# Fitting a minibinder to a YhcH/YjgK/YiaL protein

An exposed β-strand is a mixed proposition for a helical binder. Its backbone offers hydrogen bonds, while the side chains around it range from greasy to charged, and any polar group that gets covered needs a partner to replace the water it loses. That is the problem posed by this site on a YhcH/YjgK/YiaL family protein from Lentisphaera.

Target: MILCTFEEIENYACLNPRFATAAKWLLDQDLDKLAFGKTIIDGDEIFAIKETLAGRKEDKANLEAHKKYIDIQICLQGRDNIRWKANSECQTVLQDYCEEKDIIFYMDKSVQSIQIYDDKAAIFFPEDAHAPLIADEELTKLVIKVLVN

The starting minibinder, 80 residues long: GEELAEEAKVYLQYLARFAAFRALYDALEDIEKYSDEELREKFKAVEKLAKESPQSYYVKLYAELLKNQLEAELERREKQ

Here is the predicted structure of the unmutated complex.
Amino acid sequence: MILCTFEEIENYACLNPRFATAAKWLLDQDLDKLAFGKTIIDGDEIFAIKETLAGRKEDKANLEAHKKYIDIQICLQGRDNIRWKANSECQTVLQDYCEEKDIIFYMDKSVQSIQIYDDKAAIFFPEDAHAPLIADEELTKLVIKVLVN
Amino acid sequence: GEELAEEAKVYLQYLARFAAFRALYDALEDIEKYSDEELREKFKAVEKLAKESPQSYYVKLYAELLKNQLEAELERREKQ
Repeated sequence: MILCTFEEIENYACLNPRFATAAKWLLDQDLDKLAFGKTIIDGDEIFAIKETLAGRKEDKANLEAHKKYIDIQICLQGRDNIRWKANSECQTVLQDYCEEKDIIFYMDKSVQSIQIYDDKAAIFFPEDAHAPLIADEELTKLVIKVLVN
Repeated sequence: GEELAEEAKVYLQYLARFAAFRALYDALEDIEKYSDEELREKFKAVEKLAKESPQSYYVKLYAELLKNQLEAELERREKQ
């Protein structure tokens, strides 16, 4: 898992060259005017999802992980208190991996968390189980999905 | 004008998605307290909500998870 600023995302292009494309797109946007919903950045390889939603209580936020896409998670409005756990340490499957949705859910709990807001980005690889959308407020989220190598 | 109508449509879609998230989270809080009829009713409501929010990644994702939990609870009760 990587926690960085928008401008630092490109520094991780050695891990996946698509990070450079995603970072350039992100820095070129007027993010407040970006349309809600899905925006294609590079075919099926890079796309973004912008949504405004109510935050949820921690005890209702299950750990999730992906296999096909890396998440670059950004919180444009509000503060998202994302729980984190190494995927290898998750022991109890709530819902098996679904290829269509690119997601597995766990019942495991985590005490480790990060907070994203303003110009902060969290990068979650397939090894990073995470429980997003934990807040006592409305959140405007931007999630950039980046195809794994 | 048409610009104002389009802006109002975008705003109404936003409100609908926000209300959808509230409904999903509320349904998750009391799942074991619901009667069988209430669980079946919530299952239908979640299905309708997902169909009405086709462009929302999070509504579709969490509606599927919630539906699976509702079905599992009903199946658990049938085995009693």

Every structure and binding outcome here is a computed prediction, with no experimental measurement behind it.

The binder's first helix lies along target T52, L53 and A54. Its third helix begins at target E51 and runs across I103, F105 and L94. Changes always refer to the binder, and each trial is built on the running best.

## The third helix and its neighbors

Trial 1 pairs S56A with L65I. Loop residue S56 hydrogen-bonds to target E51, and L65 packs against target L94, Q95 and F105. Introduced into the running best, the pair produces a predicted loss in binding. A56 cannot make the hydrogen bond, and I65, branched closer to the backbone, keeps only F105. Either loss could be responsible.

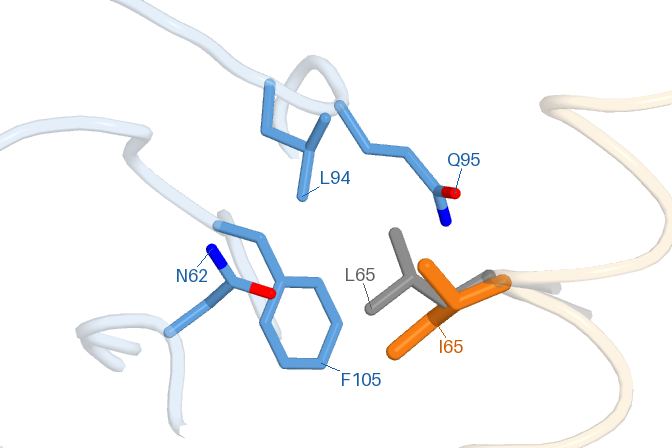
L65I beside target L94, Q95 and F105, with the old side chain gray, the new one orange and the target's residues blue. Dashes in these pictures mark polar contacts in a single prediction; the text follows the consensus of the predictions, so the two can differ.

Trial 2 makes Y14H and Y57K. Y14 rests on target T52 and hydrogen-bonds to E138, while Y57 packs on target I49 and bonds to K145 and, through its backbone, E51. Relative to the running best, these make a far poorer predicted binder, with no reliable pose. A lysine near target K145 may be repelled, though both tyrosines go at once.

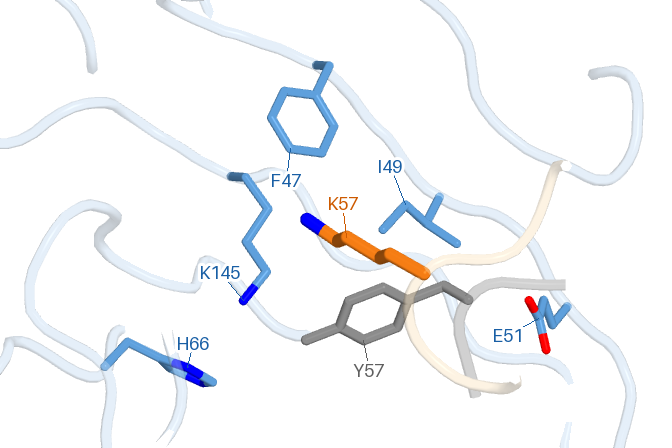
Y57K laid onto the earlier pose, near target I49, E51 and K145.

Trial 3 combines Q55L, Y58A, L61G and E64W. Y58 covers target E51, L53 and L133, with a backbone hydrogen bond to E51, and L61 sits on target I103 and F105. Binder Q55 and E64 only graze the target. Predicted affinity declines steeply, and the binder cannot be placed with confidence. Lost packing and a helix-weakening glycine are plausible causes.

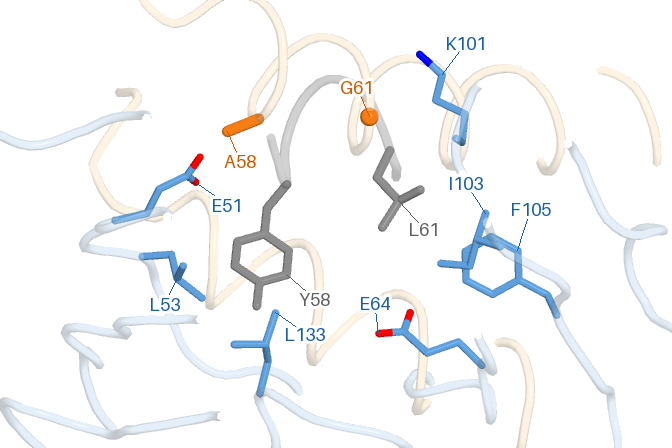
Y58A and L61G laid onto the earlier pose, near target L53, I103, F105 and L133.

Trial 4 tries K48E, away from the interface, with L61Q at the I103 and F105 contact. Versus the running best, this variant is probably an equally good binder, so it is not kept. Q61 gives up target F105 but packs on I103 and K101 and hydrogen-bonds to the K101 backbone. The polar contact may repay the lost packing.

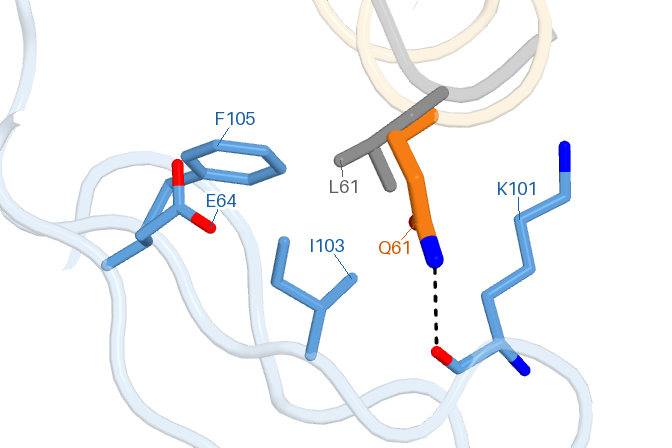
L61Q among target K101, I103 and F105.

Trial 5 makes L61A and L65F, replacing both leucines that touch target F105. The pair is predicted to bind far worse, and no dependable pose emerges. Alanine may leave a gap where phenylalanine crowds the surface.

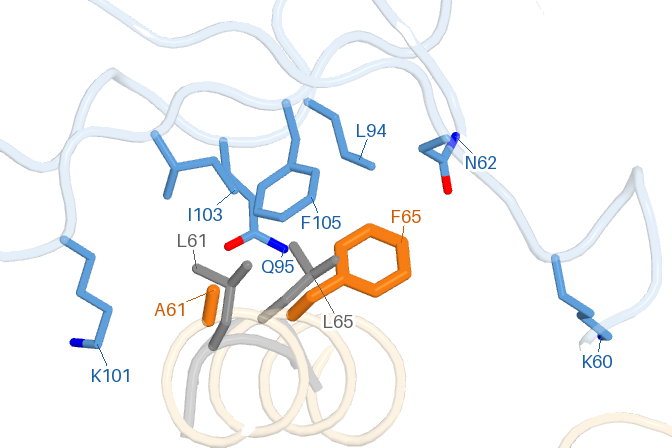
L65F and L61A near target L94, Q95, I103 and F105.

Trial 6 combines R17M, R22N, Q55Y and L61K. Of the old residues, only L61 has a firm contact, on target I103 and F105. Under these changes, computed binding is far worse and the pose is uncertain. K61 would put a positive charge near target K101, although the other changes could matter too.

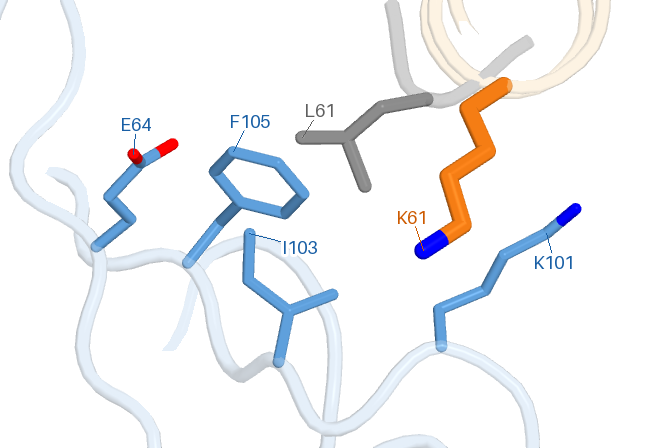
L61K laid onto the earlier pose, near target K101, I103 and F105.

## The aromatic residues

Trial 7 pairs E29N with Y58F. E29 brushes target K60, and Y58 lies over target E51, L53 and L133. The pair produces no net change in predicted binding and is set aside. N29 packs on K60, while F58 keeps E51 and L53, trades L133 for V143 and no longer shows the backbone bond. The tyrosine hydroxyl appears dispensable.

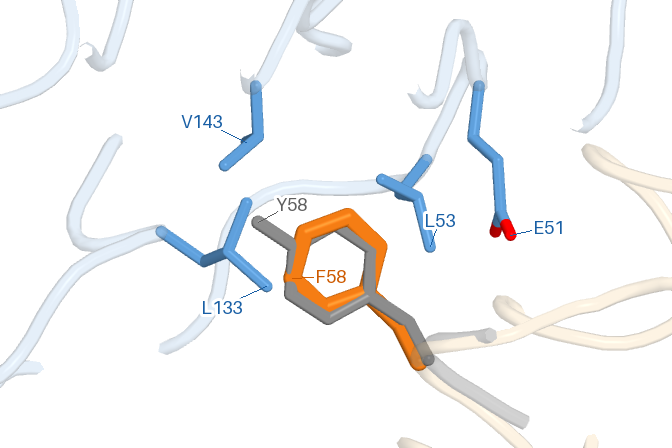
Y58F among target E51, L53, L133 and V143.

Trial 8 makes S56F and Y62R. S56 bonds to target E51, and Y62 packs on target R56, F105 and L133, also hydrogen-bonding to R56. The result is a much poorer predicted binder with no trustworthy pose. Phenylalanine cannot replace the serine's bond, and an arginine probably sits badly beside target R56.

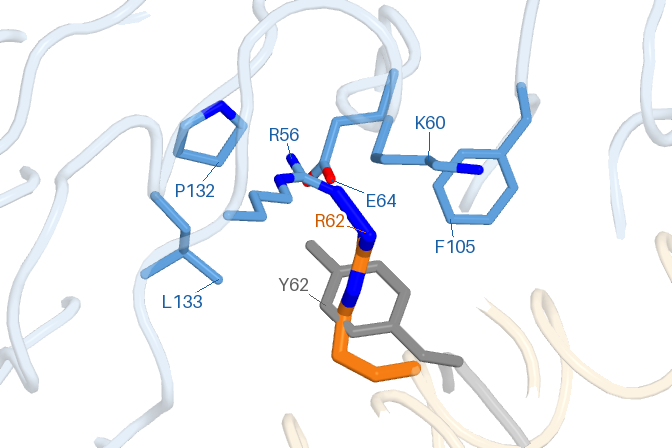
Y62R near target R56, F105 and L133.

Trial 9 combines Y25Q, Y57E, Y58T and L61K. Y25 packs on target R56 and bonds to the A54 backbone, Y57 and Y58 flank target E51, and L61 covers target I103 and F105. Predicted affinity falls far below the running best, and the placement is unresolved. Much nonpolar surface disappears together, and E57 may be repelled by target E51.

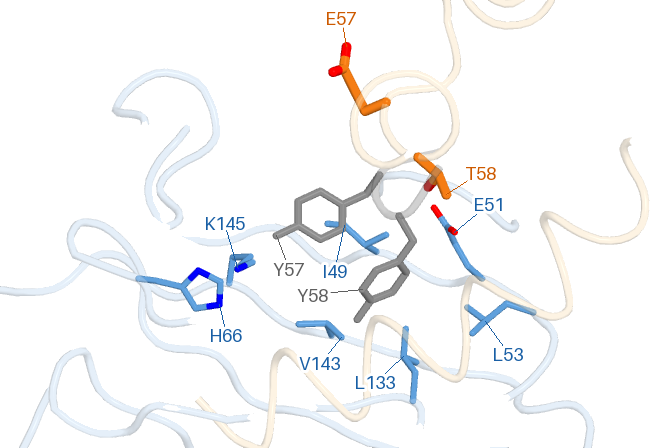
Y58T and Y57E laid onto the earlier pose, near target I49, E51, L53 and K145.

Trial 10 tries F18L and Y25N. F18 packs on target L53, A54 and E138, and Y25 touches target A54 and R56. This variant is probably about as good a binder, and the running best stays. L18 still covers L53 and A54, while N25 lies against target R56 and K60. Neither position seems to need a ring.

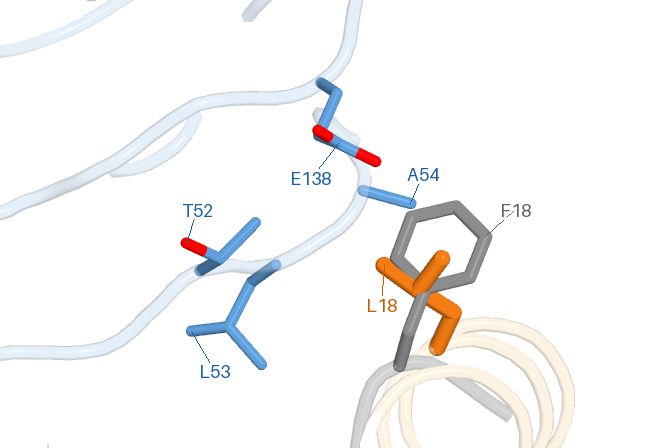
F18L beside target L53, A54 and E138.

## The two helical faces

Trial 11 combines Y14L, L61G, L65I and N68H. Y14 contacts target T52 and E138, the leucines span the patch around target F105, and N68 hydrogen-bonds to target Q95. The variant is predicted to bind far worse, without a credible pose. Disturbing both helices may remove too much support, but no single change can be blamed.

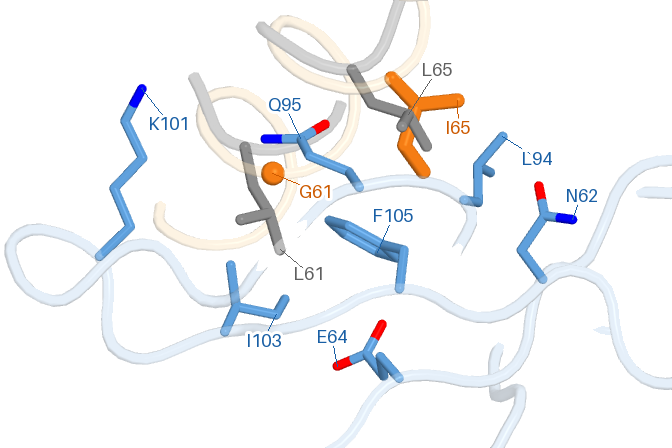
L65I and L61G near target L94, Q95, I103 and F105.

Trial 12 makes R17H, F18Y, L65G and N68Q. R17 grazes target F36, F18 covers target L53, A54 and E138, L65 meets target L94, Q95 and F105, and N68 bonds to Q95. Under this set, computed binding is worse. H17 makes no lasting contact, Y18 keeps L53 and A54, and Q68 merely packs on Q95. G65 gains a backbone bond to Q95, which probably cannot make up for the leucine's packing.

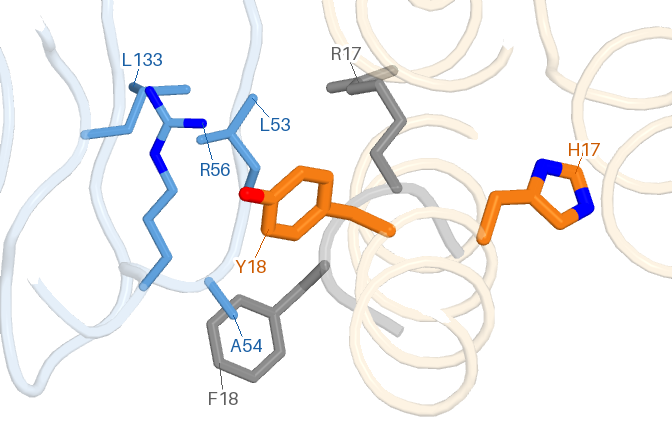
F18Y and R17H near target L53, A54 and R56, with the old binder laid onto the new pose.

Trial 13 pairs Y58S with L65I, replacing the ring over target E51, L53 and L133 and the leucine on target L94, Q95 and F105. Together they produce a large predicted loss in binding, and no pose is convincing. The drop exceeds that of trial 1, which also had L65I, so thinning both contacts at once may be too much.

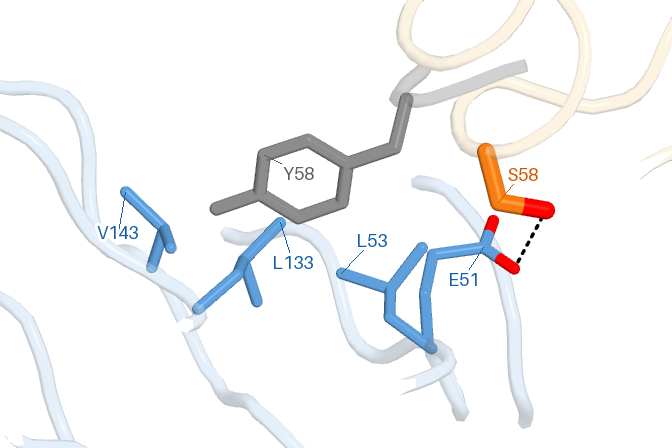
Y58S near target E51, L53, L133 and V143.

Trial 14 combines E3A, Y14L, Y58T and L61K. E3 is clear of the interface, Y14 touches target T52 and E138, and Y58 and L61 cover target L53 and I103, respectively. These make a far poorer predicted binder whose position is uncertain. Every variant with L61K has fared this way, but always alongside other changes.

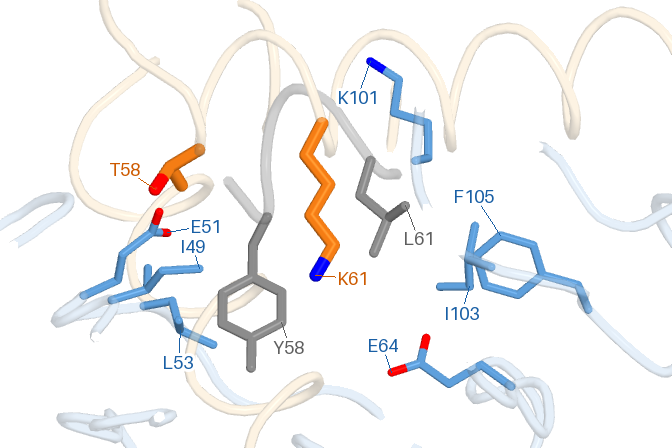
Y58T and L61K laid onto the earlier pose, near target E51, L53, K101 and I103.

## Along the strand and its charged rim

Trial 15 makes Y11R, F18S, E29D and Q55E. Y11 has no stable contact, F18 packs on target L53, A54 and E138, and E29 and Q55 brush target K60 and E51, respectively. Predicted affinity improves greatly, and all four changes enter the running best.

R11 packs on target F36 and T52 and forms a salt bridge with E138, which loses its bond to binder Y14. S18 keeps L53 and hydrogen-bonds to the target's A54 backbone. D29 forms a salt bridge with target K60, while E55 remains marginal. Binder L15 now reaches target T52 and E138. Matched charges and a closer fit along the strand probably both help, though their shares are unknown.

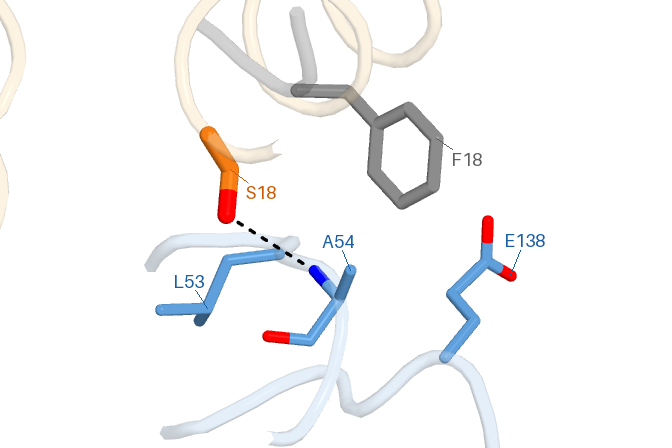
F18S beside target L53, A54 and E138.

Trial 16 pairs Y58S with K60E. Y58 covers target E51, L53 and L133, and the binder's own K60 has no regular contact. Versus the new running best, this variant is probably the stronger binder, and both changes are kept.

S58 retains L53 and the backbone bond to target E51, and adds a side-chain hydrogen bond to E51. E60 only skims target K101, though the charge reversal may suit that lysine. Y58S was also part of the large predicted loss in trial 13. Here L65 is intact and the first helix is remodelled, so the serine's value may depend on its surroundings.

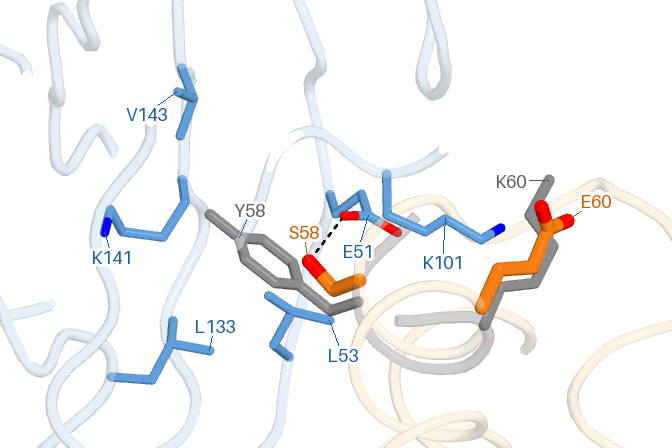
Y58S and K60E near target E51, L53, K101 and L133.

## What this target wants

The best design overall carries Y11R, F18S, E29D, Q55E, Y58S and K60E. It is predicted to bind far better than the start, with a confidently modelled interface.

Its sequence: GEELAEEAKVRLQYLARSAAFRALYDALDDIEKYSDEELREKFKAVEKLAKESPESYSVELYAELLKNQLEAELERREKQ

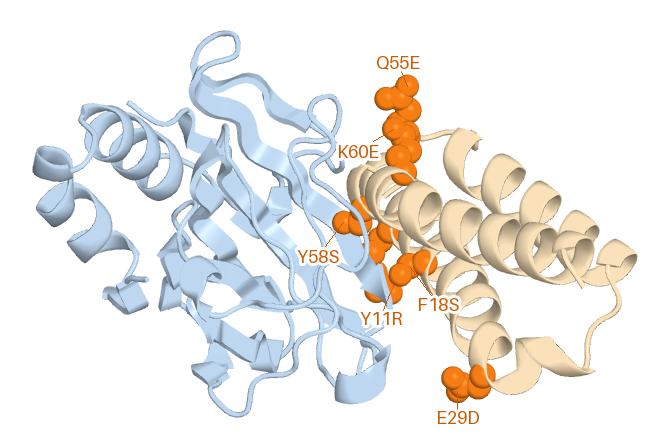
The final complex, with the target pale blue, the binder pale orange and the side chains that differ from the start as orange spheres.

The predictions favor opposite charges at the rim, with binder R11 facing target E138 and binder D29 facing target K60. Along the strand they favor small hydrogen-bonding side chains: S18 at the target's A54 backbone, and S56 and S58 at target E51. Most of these arrived in groups, so they are best read as a set.

Nonpolar packing carries the rest. Binder Y14 and L15 cover the target around F36 and T52, Y57 lies on target I49 and K145, and Y62 on target F105 and L133. Binder position 65 favors leucine for target L94, Q95 and F105, with N68 bonding to Q95 nearby. Position 61 takes leucine, or apparently glutamine, against target I103.

The predictions argue against glycine, alanine or lysine at 61, against replacing L65, Y57 or Y62 with the residues tried, and against stripping several packing contacts at once. These warnings also come from combined changes, and position 58 shows how differently one change can fare in different company.